An arginine on a helix of bacterial 5-carboxymethyl-2-hydroxymuconate isomerase marks the site addressed here by an antibody Fv, with an acidic loop to one side and a second helix to the other. All complexes are computer models, and every outcome is predicted from them rather than measured.

Target sequence: MPNVTIYIPMEQMPCDQRLAELSSDCTKLCTRVLAAELDNVHVIFVDVRHGRGHPVFAEVQYRLETFRTPEVMNRFMEALEDAIARCTGLTARIRCFGYGASNIHARS

Starting Fv: VH: QVQLVQSGAEVKKPGASVKVSCKAFGYTSTNYEIHWVRQAPGQGLEWVGWIDFKTGDTNYAQKFQGRVTMTRDTSISTAYMELSRLRSDDTAVYYCARWGPSGHKNSIWGQGTMVTVSS VL: DIQMTQSPSSVSASVGDRVTIACRASESVSYFLNWYQQRPGKAPQLLIYAADLLQSGVPSRFSGSGSGTDFTLTINSLQPEDFATYYCQQDYKEPFTFGGGTKLEIK

Modelled complex:
């Protein structure tokens, strides 16, 4: 963690260069804003068929830390929304789900 | 608390090399970057490059490419910056700084190492 | 390389004043902009990261704003300890360049 999953409508998927820029920006947001270790950052894009609501959905799973305050998470989401809009031209719904370390079971 | 302690001041002649060390105390993880930043007397800050302490991967500013080498020894928690073919305009204080998972809370700088290059 | 331009290069102010320092990037750095304070003879210290997030232990009289290419550091109600040199730095794309600095002096 953090795990960043971005669901993008298949027919509105941006070109490889814009996806690479978005991936880079997401990674920087995780390391610079969330203070995540680079090795723990996971960013994936999923092709989907849009049903209803905002065309892009971004789901972020992260470990709760004292330095990941509501203010920090809000700025993370603001910057993520802007990066998605810049790279896709689409409006995103963003949801971040924080987990306590004792509630995370992991295998590499 | 985490602390970075640098090697002492150096006086060198043009054409020589200098190797500055940066030892980390109070931190047992290798998951951090060491950045090197220099400051000539009376001047601003100039980024030299960084090393990933875990992997040894480096990235150097183009200005220093071919003259700078950054290394580390994980067994003694020490990073090194070596600058070769020294010129008088390399005279500066050289800082190491740690950026890592807690970087925004623990942006930690060494005390600086003065390197003087004079004939 | 992304060039960082700070203005003014120096400013004279009194305790209690409000000071604003500008930083402009030659291309967008998104929110990846840091502000540092450097007192004479000391290493720089981080004040602001991600354009407007205060580093732990930094007084609330410091604030940052901006995104993209134009950024501002504001110091409200200057204190004696605030007389120092201030640098912006982008950490979006290597090399992670600094602005030229702004020296804040007591009037």

Binder residues are marked HC (heavy chain) or LC (light chain), and unmarked residues are the target's. Numbering is sequential along each chain. At the start, the arginine, R32, forms a salt bridge with LC D91, while the HC reaches E37 and D39 in the loop.

The first mutant is HC S102G + LC D52S. HC S102 grazes A35, and LC D52 forms a salt bridge with R75 on the second helix. The mutant ranks higher than the start and becomes the current lead. HC G102 still grazes A35, and LC S52 hydrogen-bonds to R75. These contacts do not explain the gain.

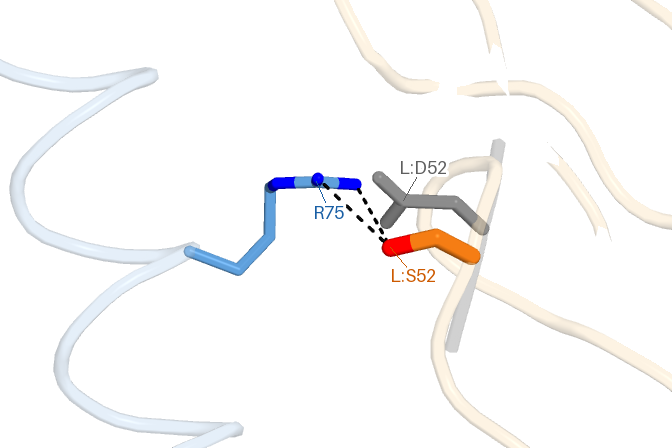
LC D52S beside R75, with the old side chain gray, the new one orange and the target blue. Dashes in these pictures mark polar contacts in a single prediction; a bond that most other predictions lack is treated as absent in the text.

LC Y31N + LC A51D + LC S52Y alters a tyrosine now packed against R75, E78 and A79, an alanine brushing R75 and the serine bonded to it. The ranking hardly moves, and the current lead stays. LC N31 hydrogen-bonds to R75 and contacts A79, LC D51 pairs with R75, and LC Y52 lies against R75 and bonds to E78. The new polar contacts may just offset losing the ring at LC 31.

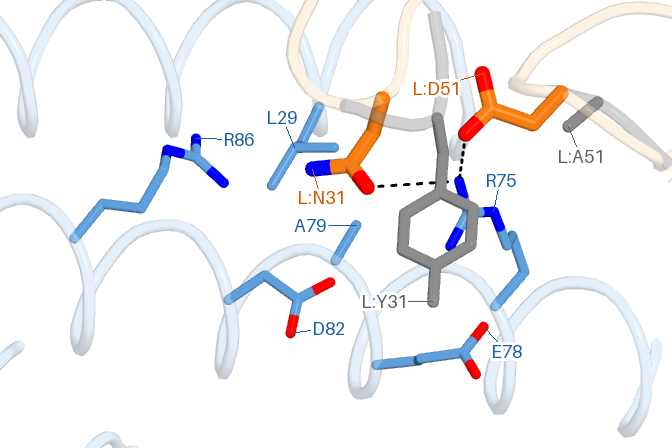
LC Y31N + LC A51D near R75, E78, A79 and D82.

In HC S29F + LC Y31G + LC L53S, the HC serine has no steady contact, while LC Y31 covers R75, E78 and A79 and LC L53 covers E71, V72 and R75. This mutant is far less likely to bind, by the model, and is dropped. It cannot be placed reliably on the target, plausibly because two large side chains supporting the second helix vanish together.

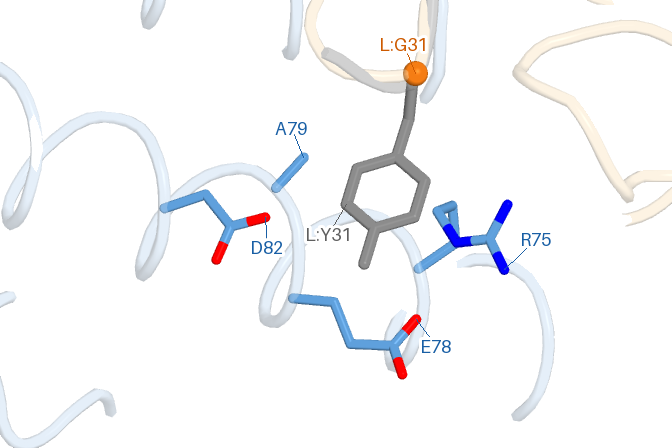
LC Y31G, laid onto the earlier design's pose, with R75, E78, A79 and D82.

HC N31Y + LC Y31L + LC Y49E replaces an asparagine bonded to E37, the same helix-facing tyrosine, and a framework tyrosine skimming R32, V33 and V72. The modelled interface deteriorates. HC Y31 bonds to D39, LC L31 meets V33, R75 and A79, and LC E49 only brushes R32. LC A50 loses its backbone hydrogen bond to R75 and LC L53 leaves E71 and R75, suggesting a looser fit on this helix.

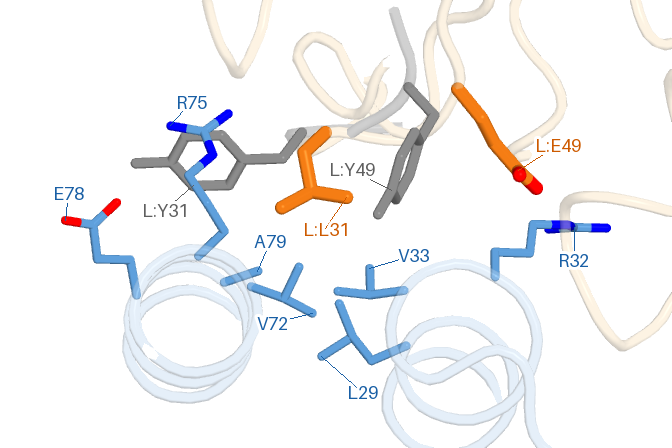
LC Y31L + LC Y49E among R32, V33, V72, R75 and A79.

HC G100F + LC Y92R changes a glycine without steady contact and a tyrosine that hydrogen-bonds to D25 and, through its backbone, to K28. Predicted binding is about the same, so neither substitution is adopted. HC F100 rests against R32, LC R92 forms a salt bridge with D25, and LC E94 gains one with K28. Why these additions bring no benefit is unclear.

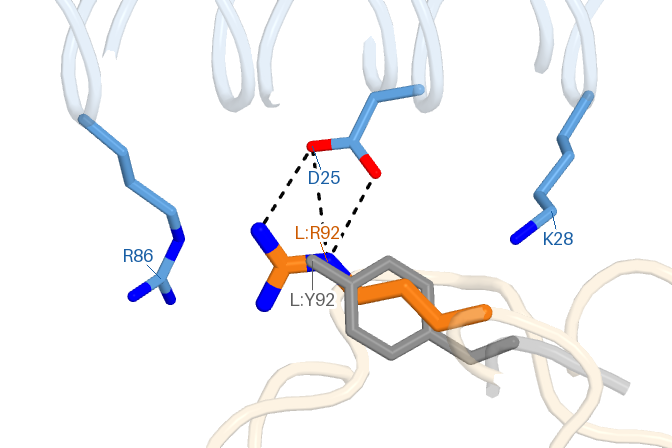
LC Y92R with D25, K28 and R86.

HC D52N + HC K105L + LC Y92R replaces that D25-bonded tyrosine again, along with two charged residues lacking steady target contacts. The mutant is predicted to bind better and becomes the current lead. LC R92 pairs with D25 despite the like charge of nearby R86, and HC L105 grazes A35. Hydrogen bonds appear between the backbones of HC G102 and T31 and between LC S30 and D82. Since the earlier mutant with LC Y92R ranks level, the HC substitutions may contribute, though none is isolated.

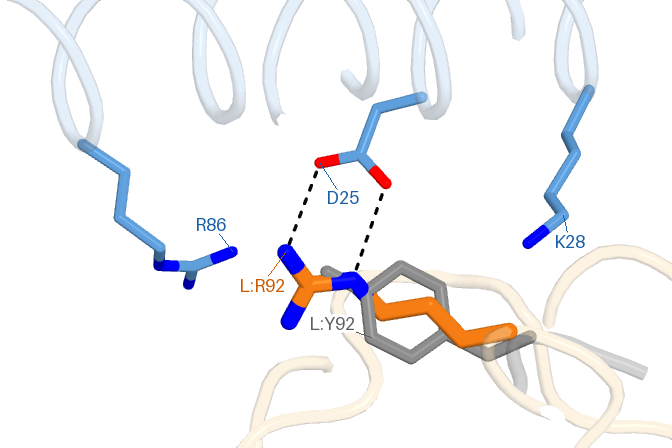
LC Y92R in this combination, with D25, K28 and R86.

Of the residues changed in HC P101G + HC N106K + LC Q55E, only the proline steadily touches the target, at E37. The modelled interface improves, and all three substitutions enter the current lead. HC G101 takes over the backbone bond to T31 from HC G102, HC K106 lies against A35, and HC N31 engages L38 and D39. Glycine offers the flexibility and backbone NH that proline lacks, which may let CDR-H3 settle against the target.

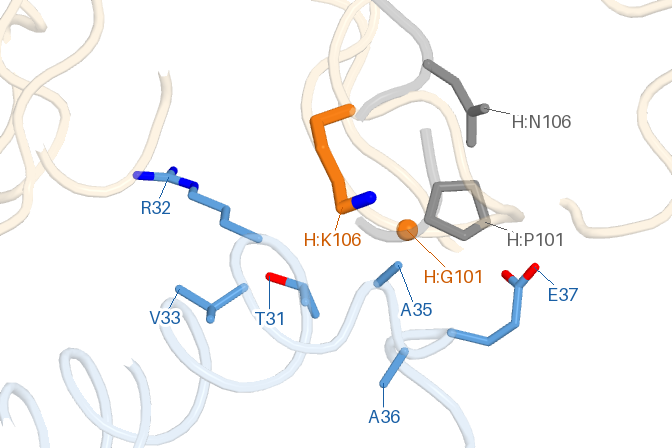
HC P101G + HC N106K near T31, A35 and E37.

HC H104I + LC R92L + LC F96K alters a histidine grazing F67, the arginine paired with D25, and a phenylalanine lightly touching K28 and R32. It ranks lower. HC I104 has no steady contact, LC L92 cannot form the salt bridge, and LC K96 sits close to K28 and R32. Lost attraction and added repulsion probably outweigh a new salt bridge from HC E33 to R32.

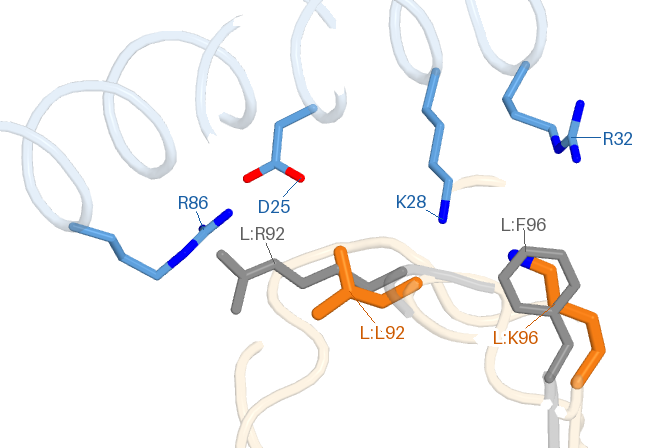
LC R92L + LC F96K with D25, K28, R32 and R86.

HC G100F + HC H104D + LC F96P involves only glancing contacts: the glycine with T31 and R32, the histidine with F67, and the phenylalanine with K28 and R32. The mutant ranks level with the current lead, which is retained. HC F100 packs against T31 and R32, HC D104 meets F67, and LC P96 makes no steady contact. The added packing may be offset by lost backbone bonds from HC G101 to T31 and LC D91 to R32.

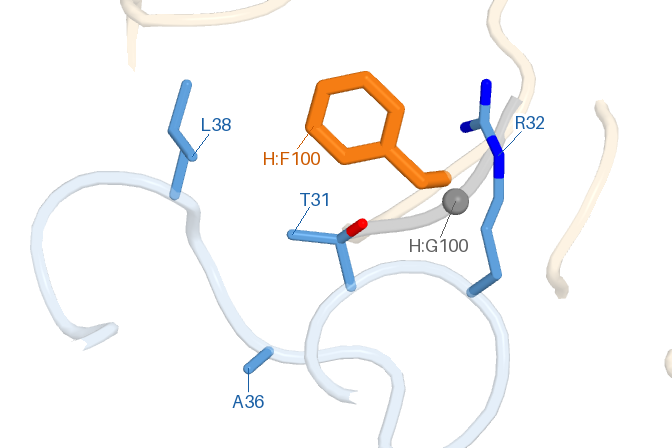
HC G100F beside T31, R32, A36 and L38.

In HC G102S + LC E94D, the original glycine bonds to E37 through its backbone and the glutamate pairs with K28. Binding is predicted to be worse. HC S102 still bonds to E37, but LC D94 loses K28, and the bonds from HC G101 to T31 and HC N31 to D39 disappear. Aspartate, one methylene shorter, probably cannot reach the lysine, though the HC shift may also matter.

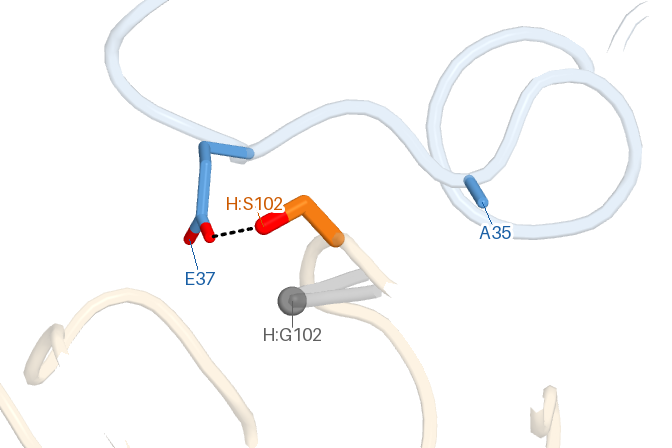
HC G102S with A35 and E37.

HC G100F + HC S107L + LC E94D changes the glycine skimming T31 and R32, a serine without steady contact, and again the partner of K28. By the model, this mutant is less likely to bind. None of the new residues holds a steady target contact. Because both earlier mutants with HC G100F rank level, the recurring loss of the K28 salt bridge is the likeliest cause.

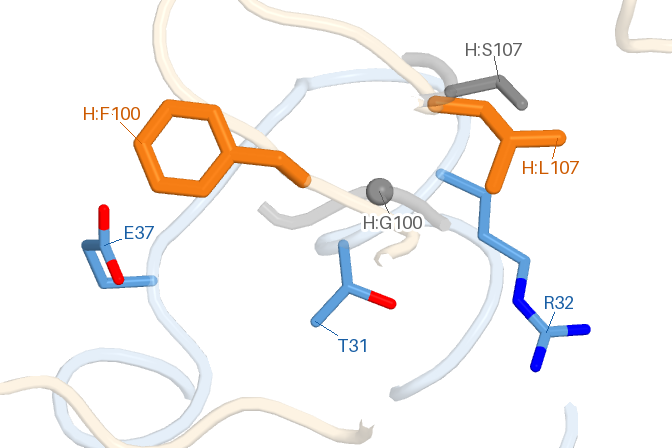
HC G100F + HC S107L with T31, R32 and E37.

HC N31L + HC G101T + LC D91E replaces the asparagine on L38 and D39, the glycine bonded to T31, and the aspartate paired with R32. The result ranks below the current lead. LC E91 keeps the salt bridge, but HC L31 disengages, HC T101 trades the T31 bond for packing against A35, and HC K54 loses its salt bridge with D39. Depriving D39 of both polar partners may account for the decline.

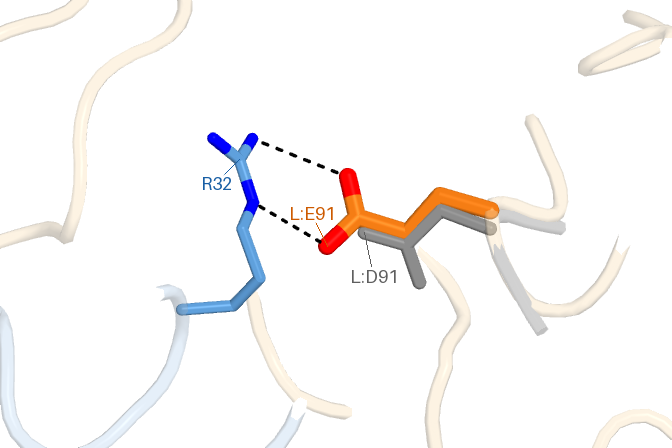
LC D91E beside R32.

HC G102N + HC G103D + LC F96V alters the glycine bonded to E37, a neighbor grazing A35 and F67, and the phenylalanine brushing K28 and R32. Predicted binding is essentially unchanged, and the current lead stands. HC N102 only skims A35, HC D103 contacts F67 but approaches the like-charged E37, and LC V96 has no steady contact. New contacts from LC Y49 to V33 and LC D91 to K28 may compensate.

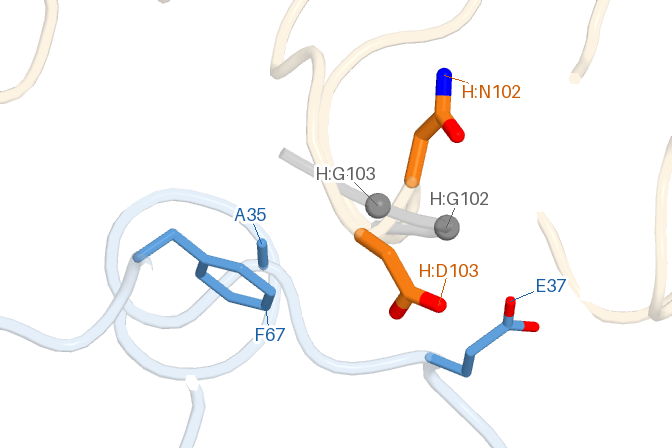
HC G102N + HC G103D with A35, E37 and F67.

In HC S29Y + HC R98N + LC Y31Q, the serine and arginine being replaced hold E37 by a hydrogen bond and a salt bridge, and the tyrosine covers R75, E78 and A79. The modelled interface deteriorates sharply. HC Y29 merely grazes E37, HC N98 has no steady contact, and LC Q31 retains only A79. The likely cause is that the loop and the second helix lose partners at once.

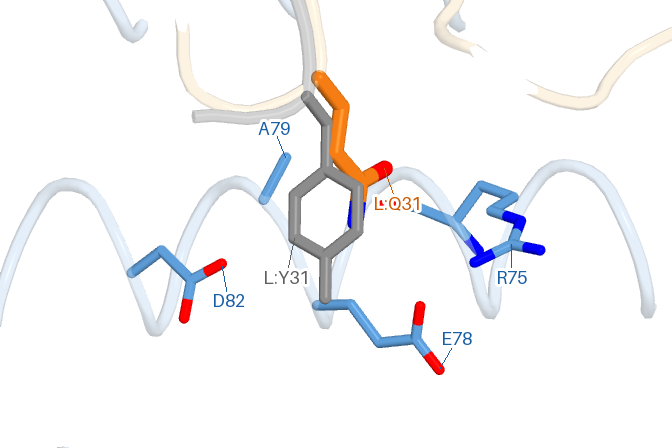
LC Y31Q with R75, E78, A79 and D82.

HC G101L + HC G102S + LC R92G changes the glycines bonded to T31 and E37 and the arginine paired with D25. It is predicted to bind far worse. HC L101 loses steady contact, HC S102 touches E37 without the hydrogen bond, and LC G92 keeps only the backbone bond to K28. LC S28, LC S30 and LC F32 also lose R86, D82 and D25, respectively. Added bulk in CDR-H3 and the missing salt bridge probably unsettle both chains.

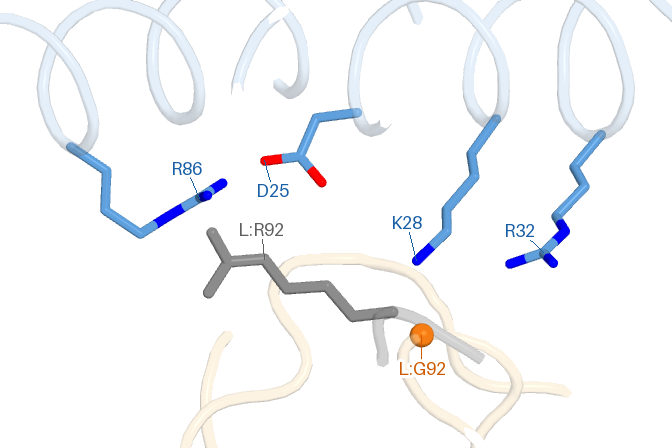
LC R92G with D25, K28, R32 and R86.

The best design overall carries HC D52N + HC P101G + HC S102G + HC K105L + HC N106K + LC D52S + LC Q55E + LC Y92R. It ranks far higher than the start, and its interface is predicted with confidence.

Final Fv: VH: QVQLVQSGAEVKKPGASVKVSCKAFGYTSTNYEIHWVRQAPGQGLEWVGWINFKTGDTNYAQKFQGRVTMTRDTSISTAYMELSRLRSDDTAVYYCARWGGGGHLKSIWGQGTMVTVSS VL: DIQMTQSPSSVSASVGDRVTIACRASESVSYFLNWYQQRPGKAPQLLIYAASLLESGVPSRFSGSGSGTDFTLTINSLQPEDFATYYCQQDRKEPFTFGGGTKLEIK

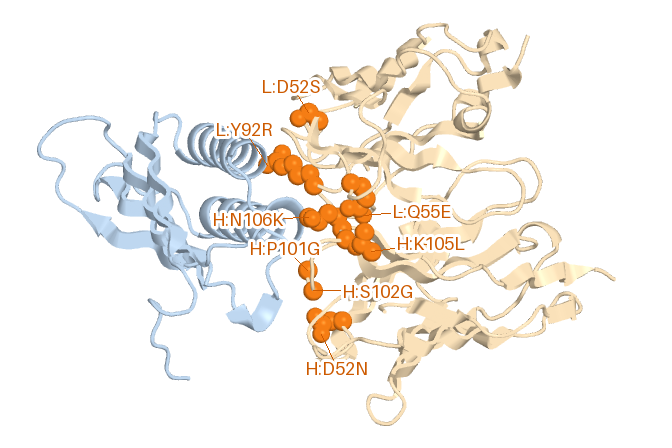
The whole final complex, with the target pale blue, the binder pale orange and side chains that differ from the start as orange spheres.

The predictions favor a binder that matches the charges along the R32 helix, with LC D91 at R32, LC R92 at D25, and the full reach of LC E94 at K28. On the second helix they favor broad packing from aromatic LC Y31 and aliphatic LC L53, while a neutral hydrogen-bonding residue suffices at LC 52. At the acidic loop they favor polar and basic partners: HC S29 and HC R98 for E37, and HC N31 and HC K54 for D39. Glycines at HC 101 and HC 102 allow backbone bonds to T31 and E37, although HC 102 also tolerates asparagine in one combination.

Since every mutant combines substitutions, these preferences are inferences. The predictions disfavor a positive charge at LC 96, a shorter acid at LC 94, leucine or glycine at LC 92, and bulk at HC 101. They also count against stripping E37 or D39 of partners, and against shrinking LC Y31 without supplying other contacts to the second helix.